Changes to a nanobody against a PqqD family protein

The target was a PqqD family protein from Nocardiopsis: MNMVAYIPSESVKFVLQQDGGMLLDLSNGHFYGLNPTSALLWNALIGGTDPEELTENLSAETGADPQIVKADVTRLVQDLCERGLLSPEGE

The starting nanobody, numbered sequentially along its chain, was: EVQLVESGGGLVEAGGSLRLSCVASGLTFSDYNVAWFRQVPGQEREFVSHIFRKSGFAYYADSVKGRFTISRDNAKNAMYLQMNELKPDDTAVYYCAAYDPNSALWDITKDADFWGQGTQVTVSS

Folding the sequences together gives this model.
Amino acid sequence: MNMVAYIPSESVKFVLQQDGGMLLDLSNGHFYGLNPTSALLWNALIGGTDPEELTENLSAETGADPQIVKADVTRLVQDLCERGLLSPEGE
Amino acid sequence: EVQLVESGGGLVEAGGSLRLSCVASGLTFSDYNVAWFRQVPGQEREFVSHIFRKSGFAYYADSVKGRFTISRDNAKNAMYLQMNELKPDDTAVYYCAAYDPNSALWDITKDADFWGQGTQVTVSS
Repeated sequence: MNMVAYIPSESVKFVLQQDGGMLLDLSNGHFYGLNPTSALLWNALIGGTDPEELTENLSAETGADPQIVKADVTRLVQDLCERGLLSPEGE
Repeated sequence: EVQLVESGGGLVEAGGSLRLSCVASGLTFSDYNVAWFRQVPGQEREFVSHIFRKSGFAYYADSVKGRFTISRDNAKNAMYLQMNELKPDDTAVYYCAAYDPNSALWDITKDADFWGQGTQVTVSS
């Protein structure tokens, strides 16, 4: 099985708006902005969509080059994980 | 050259009100998400409020919720912080900040594209 699910940190609150999003990390008081695409991707990731499926969906919806989209999704997921906002679900 | 200039600070008695302004030059303020922060010397900057550029949805720190209101005036290329029921603990230098909404992910405290120079608010007891 190659499906990877992600869960948000328990201390993180998410605010979605039409023009972006905000993540509030209540454990350390840091606030993060997300652009509109990234906010939608965050919501899909925590809802169980894996990054490969996200890449396919976003590429089809926008018409963007799938390899560029894959790189961007991978980079966003990695950055979110490195900041402790998101983690892969174990096992 | 981009500049954010805060004004409207000053000395006020507890329970009073002040309205801070942030006027931008060199950019169109309505294209940016905007926030207010405050800082007491020797402490880290504290988030006060953020407003999204299109929706106008505003988010507030718990310590100011219900007392402070963020707003903007696109015709004047400005945004405001109305501060009511001021307390001595609100004493600080207040900064406005602007963020490019096209960045994928940014730390609101660290990654502002532009910061103002600050305006002092002093609330006497």

All structures were predicted, and the binding outcomes came from scoring their interfaces, not from experiments.

The first mutant combined R53->K in CDR2 with I108->F in CDR3, and predicted binding improved. Like the isoleucine, F108 lay against target M22, F31, Y32 and G33 and paired its backbone with that of F31. Binder residue 53 only grazed target D19 either way. The ring may have covered these strand residues better, although neither change was tested alone. This became the parent sequence.

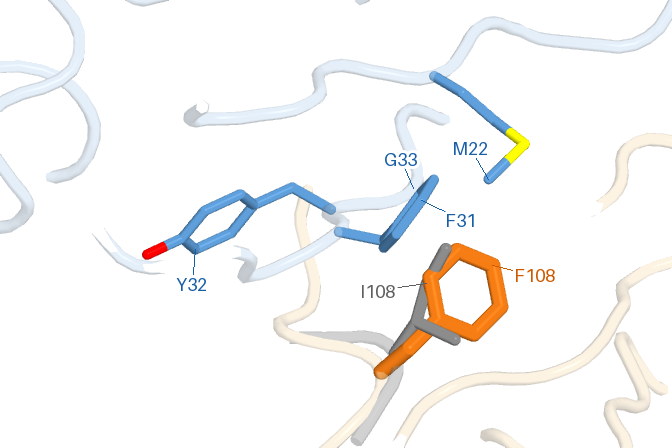
I108->F beside target M22, F31, Y32 and G33, with the old side chain gray, the new one orange and target residues blue. Each close-up shows one of several predicted models, with close polar atoms joined by dashes; the text goes by what most predictions agree on, which may be fewer bonds.

With F52->Y and L105->N, predicted binding was greatly reduced. In the parent, F52 rested on target Q17, D19, G20 and G21, while L105 sat between target strand residues Y32 and L34 and helix residues D79, L80 and R83. The mutant could not be placed reliably, so its contacts are unknown. A polar amide probably suited the leucine's largely nonpolar site poorly.

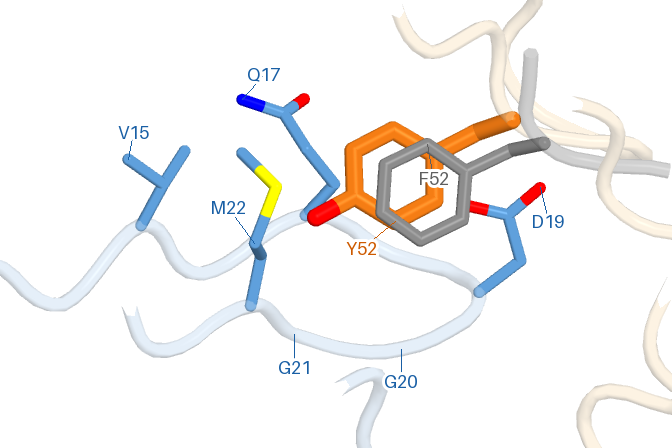
F52->Y with target Q17, D19, G20, G21 and M22.

The CDR2 changes F57->S and Y59->V came out behind in the prediction. S57 stayed against target Q17 and added a hydrogen bond to it. However, Y59 had covered target V15, M22 and F31, and valine reached only M22. The new bond apparently did not repay the loss of aromatic surface.

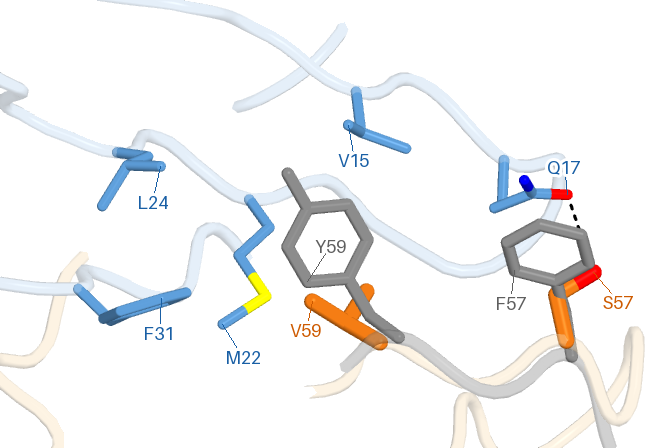
Y59->V and F57->S with target V15, Q17, M22, L24 and F31.

Pairing N33->D in CDR1 with K53->R gave a mutant that was inferior by the score. Binder residue 33 had no persistent target contact before or after, and R53 gained a backbone hydrogen bond to target D19. These contacts do not explain the decline.

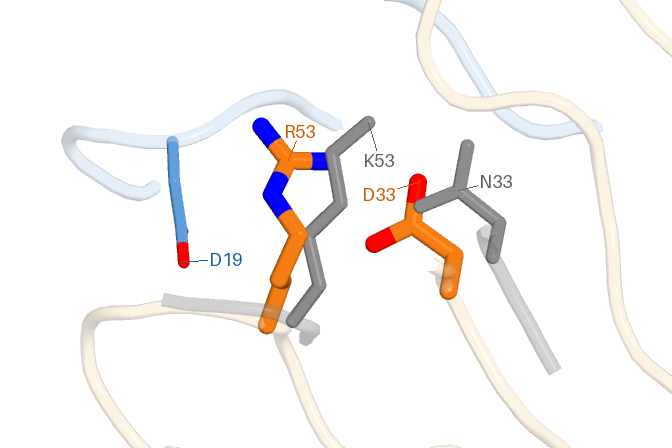
K53->R and N33->D, shown with target D19.

In CDR3, L105->F with D107->P sharply reduced predicted binding. F105 kept the leucine's contacts and also reached target L76 and L85, but proline gave up the hydrogen bond from D107 to target H30. Target R83 lost its salt bridge to binder D111 and lay near the similarly charged binder K110. Either the larger ring or the rigid proline may have shifted the loop unfavorably.

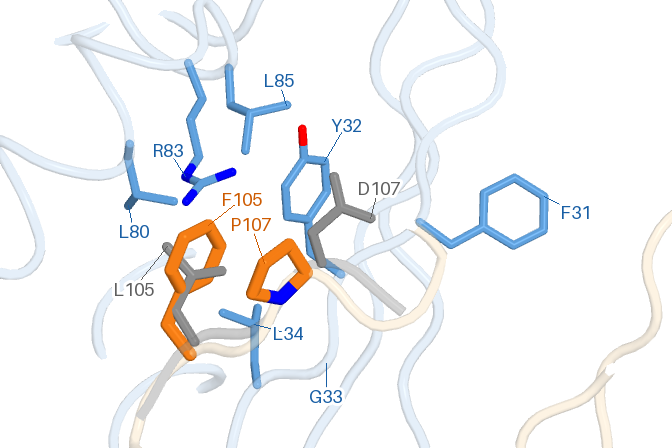
L105->F and D107->P with target Y32, L34, L80, R83 and L85.

The mutant carrying F57->R and D107->S fell behind the parent sequence in the prediction. R57 lay against target Q17 as the phenylalanine had. S107 still touched target Y32 but made no hydrogen bond to target H30, which also lost contact with binder K110. The cost could have come from there or from replacing a ring with a charged chain.

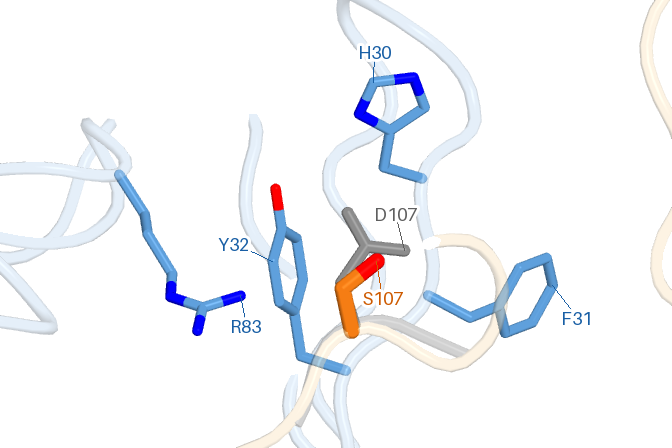
D107->S with target H30, F31, Y32 and R83.

D107->L together with F108->Q was far inferior by the score. No dependable binding arrangement emerged. Leucine cannot reproduce the aspartate's side-chain hydrogen bond to target H30, and glutamine is a polar substitute for a ring that had covered target M22, F31 and Y32, so both changes plausibly contributed.

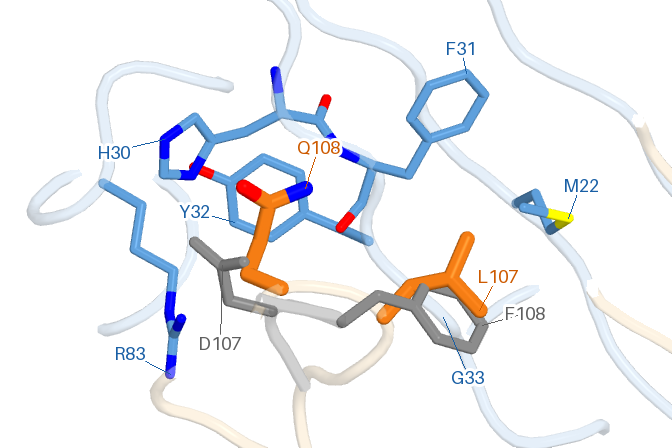
F108->Q and D107->L overlaid on the parent's pose, with target M22, H30, F31, Y32, G33 and R83.

When L105->F was combined with D107->S, predicted binding was reduced. F105 again extended to target L76 and L85, while binder residues 107 and 110 lost their hold on target H30. The salt bridge from binder D111 to target R83 survived this time. Since only position 107 differed from the earlier F105 mutant, serine appeared better tolerated there than proline.

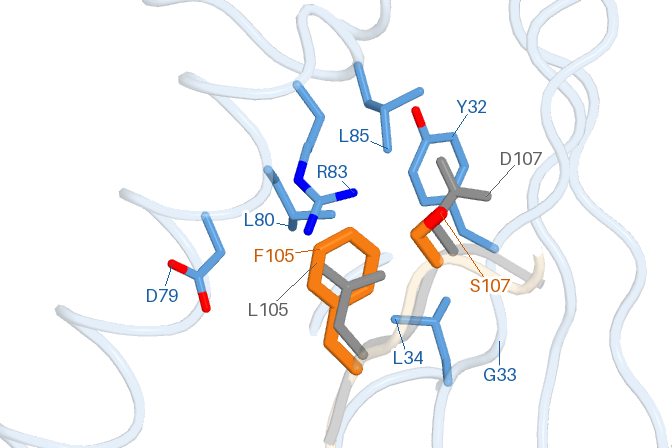
L105->F and D107->S with target Y32, L34, D79, L80, R83 and L85.

K54->Y and F108->W left the next mutant far behind in the prediction. Y54 preserved the lysine's contacts with target D19. W108 kept the backbone pairing with target F31 but no longer touched target M22 or G33, and binder D107 and K110 stopped packing against target H30. Tryptophan was probably too bulky to settle where phenylalanine had.

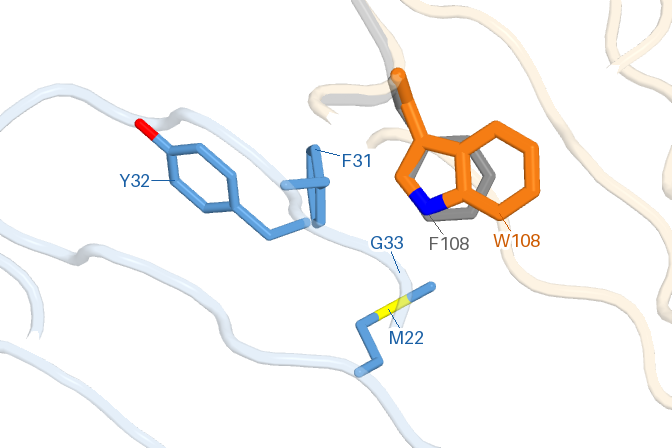
F108->W with target M22, F31, Y32 and G33.

With K53->R and T109->D, the mutant was superior by the score. Residue 53 still only brushed target D19, and residue 109 had no lasting target contact in either form. Elsewhere, binder Y59 exchanged target V15 for L24, and binder S103 gained a backbone hydrogen bond to target N35. These shifts offer no clear explanation, though the result suggests that N33->D caused the earlier decline with R53. Both changes entered the parent sequence.

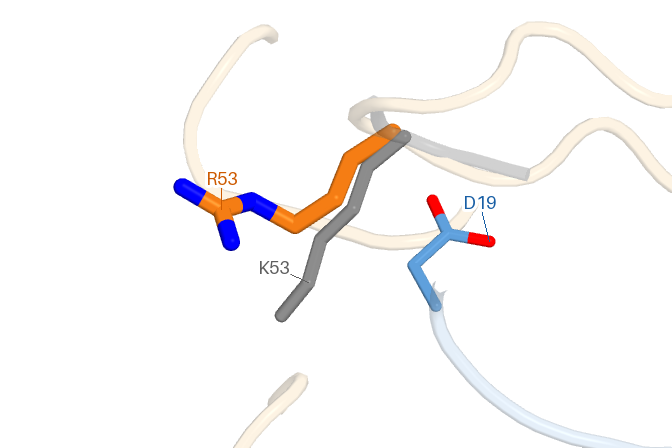
K53->R beside target D19.

Predicted binding dropped steeply with S55->R and D111->Q. S55 had hydrogen bonded to target D19, whereas arginine turned to target Q18, and binder K54 lost its backbone bond to D19 too. Q111 replaced the salt bridge to target R83 with a hydrogen bond. Both polar attachments were probably weakened, one by bulk and the other by loss of charge.

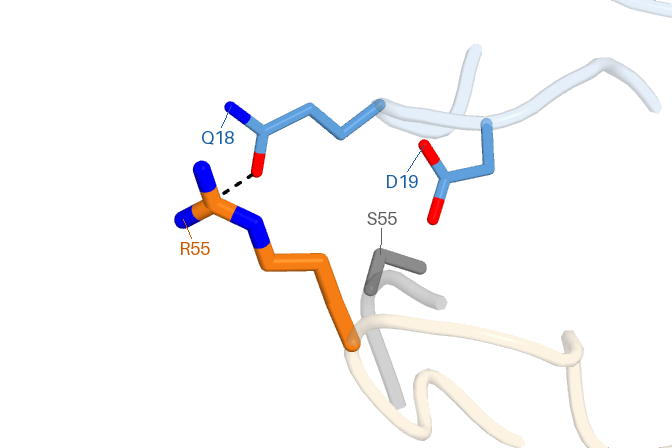
S55->R with target Q18 and D19.

N33->P in CDR1 and D113->L in CDR3 came out ahead in the prediction. Neither position touched the target consistently, before or after. However, binder framework residue F47 gained contact with target M22, and binder R53 formed a backbone hydrogen bond to target D19. The benefit may have been indirect, through the shape of the loops. This mutant became the parent sequence.

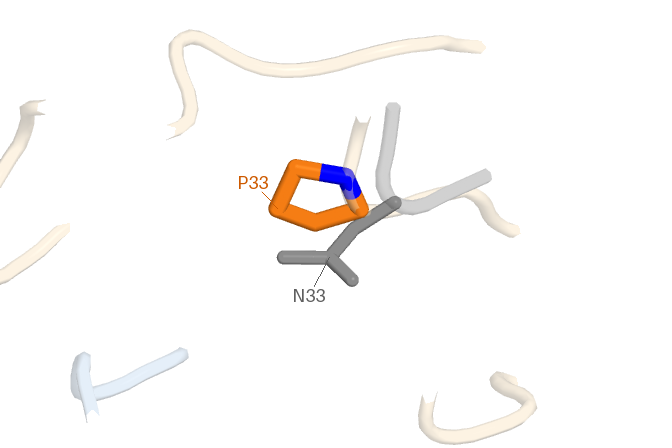
N33->P, with no target residue near enough to be drawn.

Introducing F52->H and W106->N greatly reduced predicted binding. H52 hydrogen bonded to the backbone of target D19 but lost the phenylalanine's contact with target G20, G21 and M22. N106 retained the backbone pairing with target G33, without the tryptophan's packing against G33 and L34. Glycines leave the backbone exposed, and large hydrophobic rings probably covered those surfaces better.

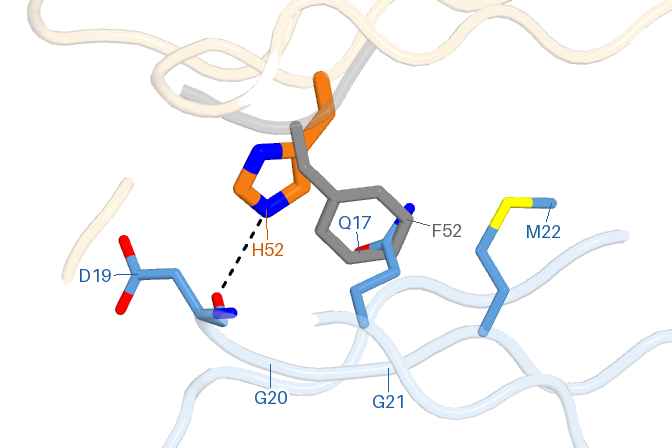
F52->H with target Q17, D19, G20, G21 and M22.

The combination of Y59->K and D107->T scored as inferior to the parent sequence. Lysine still reached target M22 and F31 but not V15 or L24, suggesting that a narrow, charged chain covered this hydrophobic patch less well than tyrosine. T107 hydrogen bonded to target R83 in place of H30, which may also have mattered.

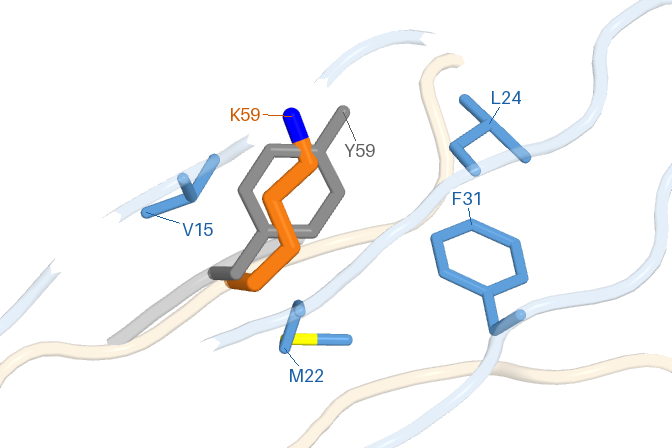
Y59->K with target V15, M22, L24 and F31.

For S55->Y with L105->Y, predicted binding was reduced. Y55 lay against target Q18 and D19 and kept the backbone bond to D19, but lost the serine's side-chain bond. Y105 gained target L76 and a hydrogen bond to target R83, while losing Y32 and L80. Both sites seemed to suit the smaller original residues.

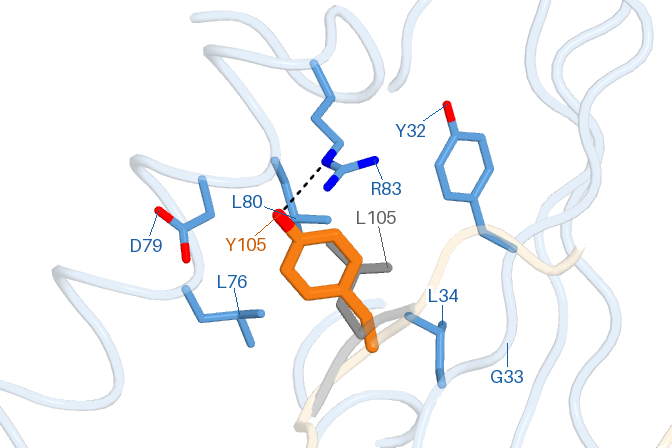
L105->Y with target Y32, L34, L76, D79, L80 and R83.

A mutant with K54->N and W106->N came out far behind in the prediction. N54 engaged target D19 just as lysine had. N106 again kept only the backbone pairing with target G33, and neighboring binder L105 lost contact with target D79. A second large decline involving W106->N pointed to the tryptophan's packing as important, although that change was never made alone.

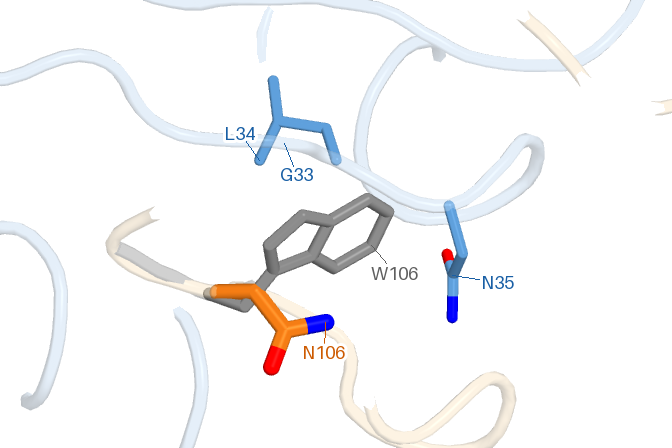
W106->N with target G33, L34 and N35.

F57->I with S103->H proved far inferior by the score. I57 still touched target Q17, and H103 made a backbone hydrogen bond to target N35, which the serine had only skimmed. Binder S55 lost a hydrogen bond to target D19, but the contacts hardly account for so large a decline.

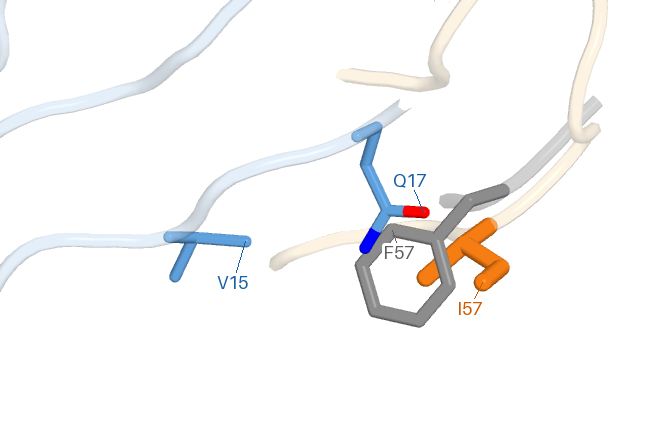
F57->I with target V15 and Q17.

After F57->Y and D107->S, predicted binding was essentially unchanged. Y57 kept target Q17 and added V15, while S107 lost the hydrogen bond to target H30 and binder S55 lost one to target D19. The extra packing may have offset these losses, or they may have cost little. The parent sequence was retained.

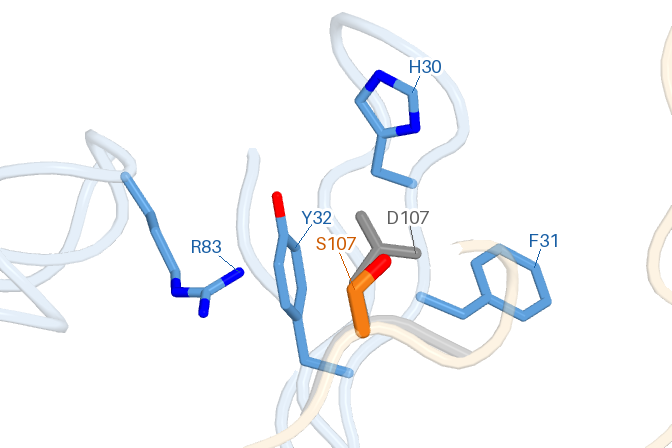
D107->S beside target H30, F31, Y32 and R83.

The best design carried N33->P, I108->F, T109->D and D113->L, with position 53 back to arginine, and its predicted binding was greatly improved over the start.

Its sequence was: EVQLVESGGGLVEAGGSLRLSCVASGLTFSDYPVAWFRQVPGQEREFVSHIFRKSGFAYYADSVKGRFTISRDNAKNAMYLQMNELKPDDTAVYYCAAYDPNSALWDFDKDALFWGQGTQVTVSS

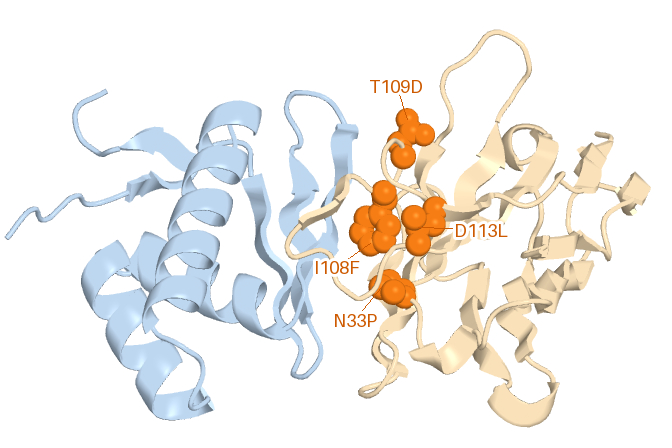
The final complex, with the target pale blue, the binder pale orange and side chains that differ from the start as orange spheres.

The predictions favored a hydrophobic CDR3 whose backbone paired with target F31, G33 and N35. The preferred binder side chains were leucine at 105, between the target's strand and helix, tryptophan at 106, over target G33 and L34, and phenylalanine at 108, against target M22, F31 and Y32. In CDR2, they favored F52 over the target's glycines, Y59 on its hydrophobic strand patch, and phenylalanine or tyrosine at 57. Around this core, the binder's small S55 bonded to target D19 and its acidic D111 paired with target R83, while the bond from D107 to target H30 seemed useful but not essential.

Because the changes came in pairs, these preferences remain inferences. The predictions argued against polar replacements for the core residues, larger rings at 105 or 108, bulk at 55, nonaromatic residues at 57 or 59, and proline at 107. They favored keeping the core intact while exploring loop positions outside the contact surface.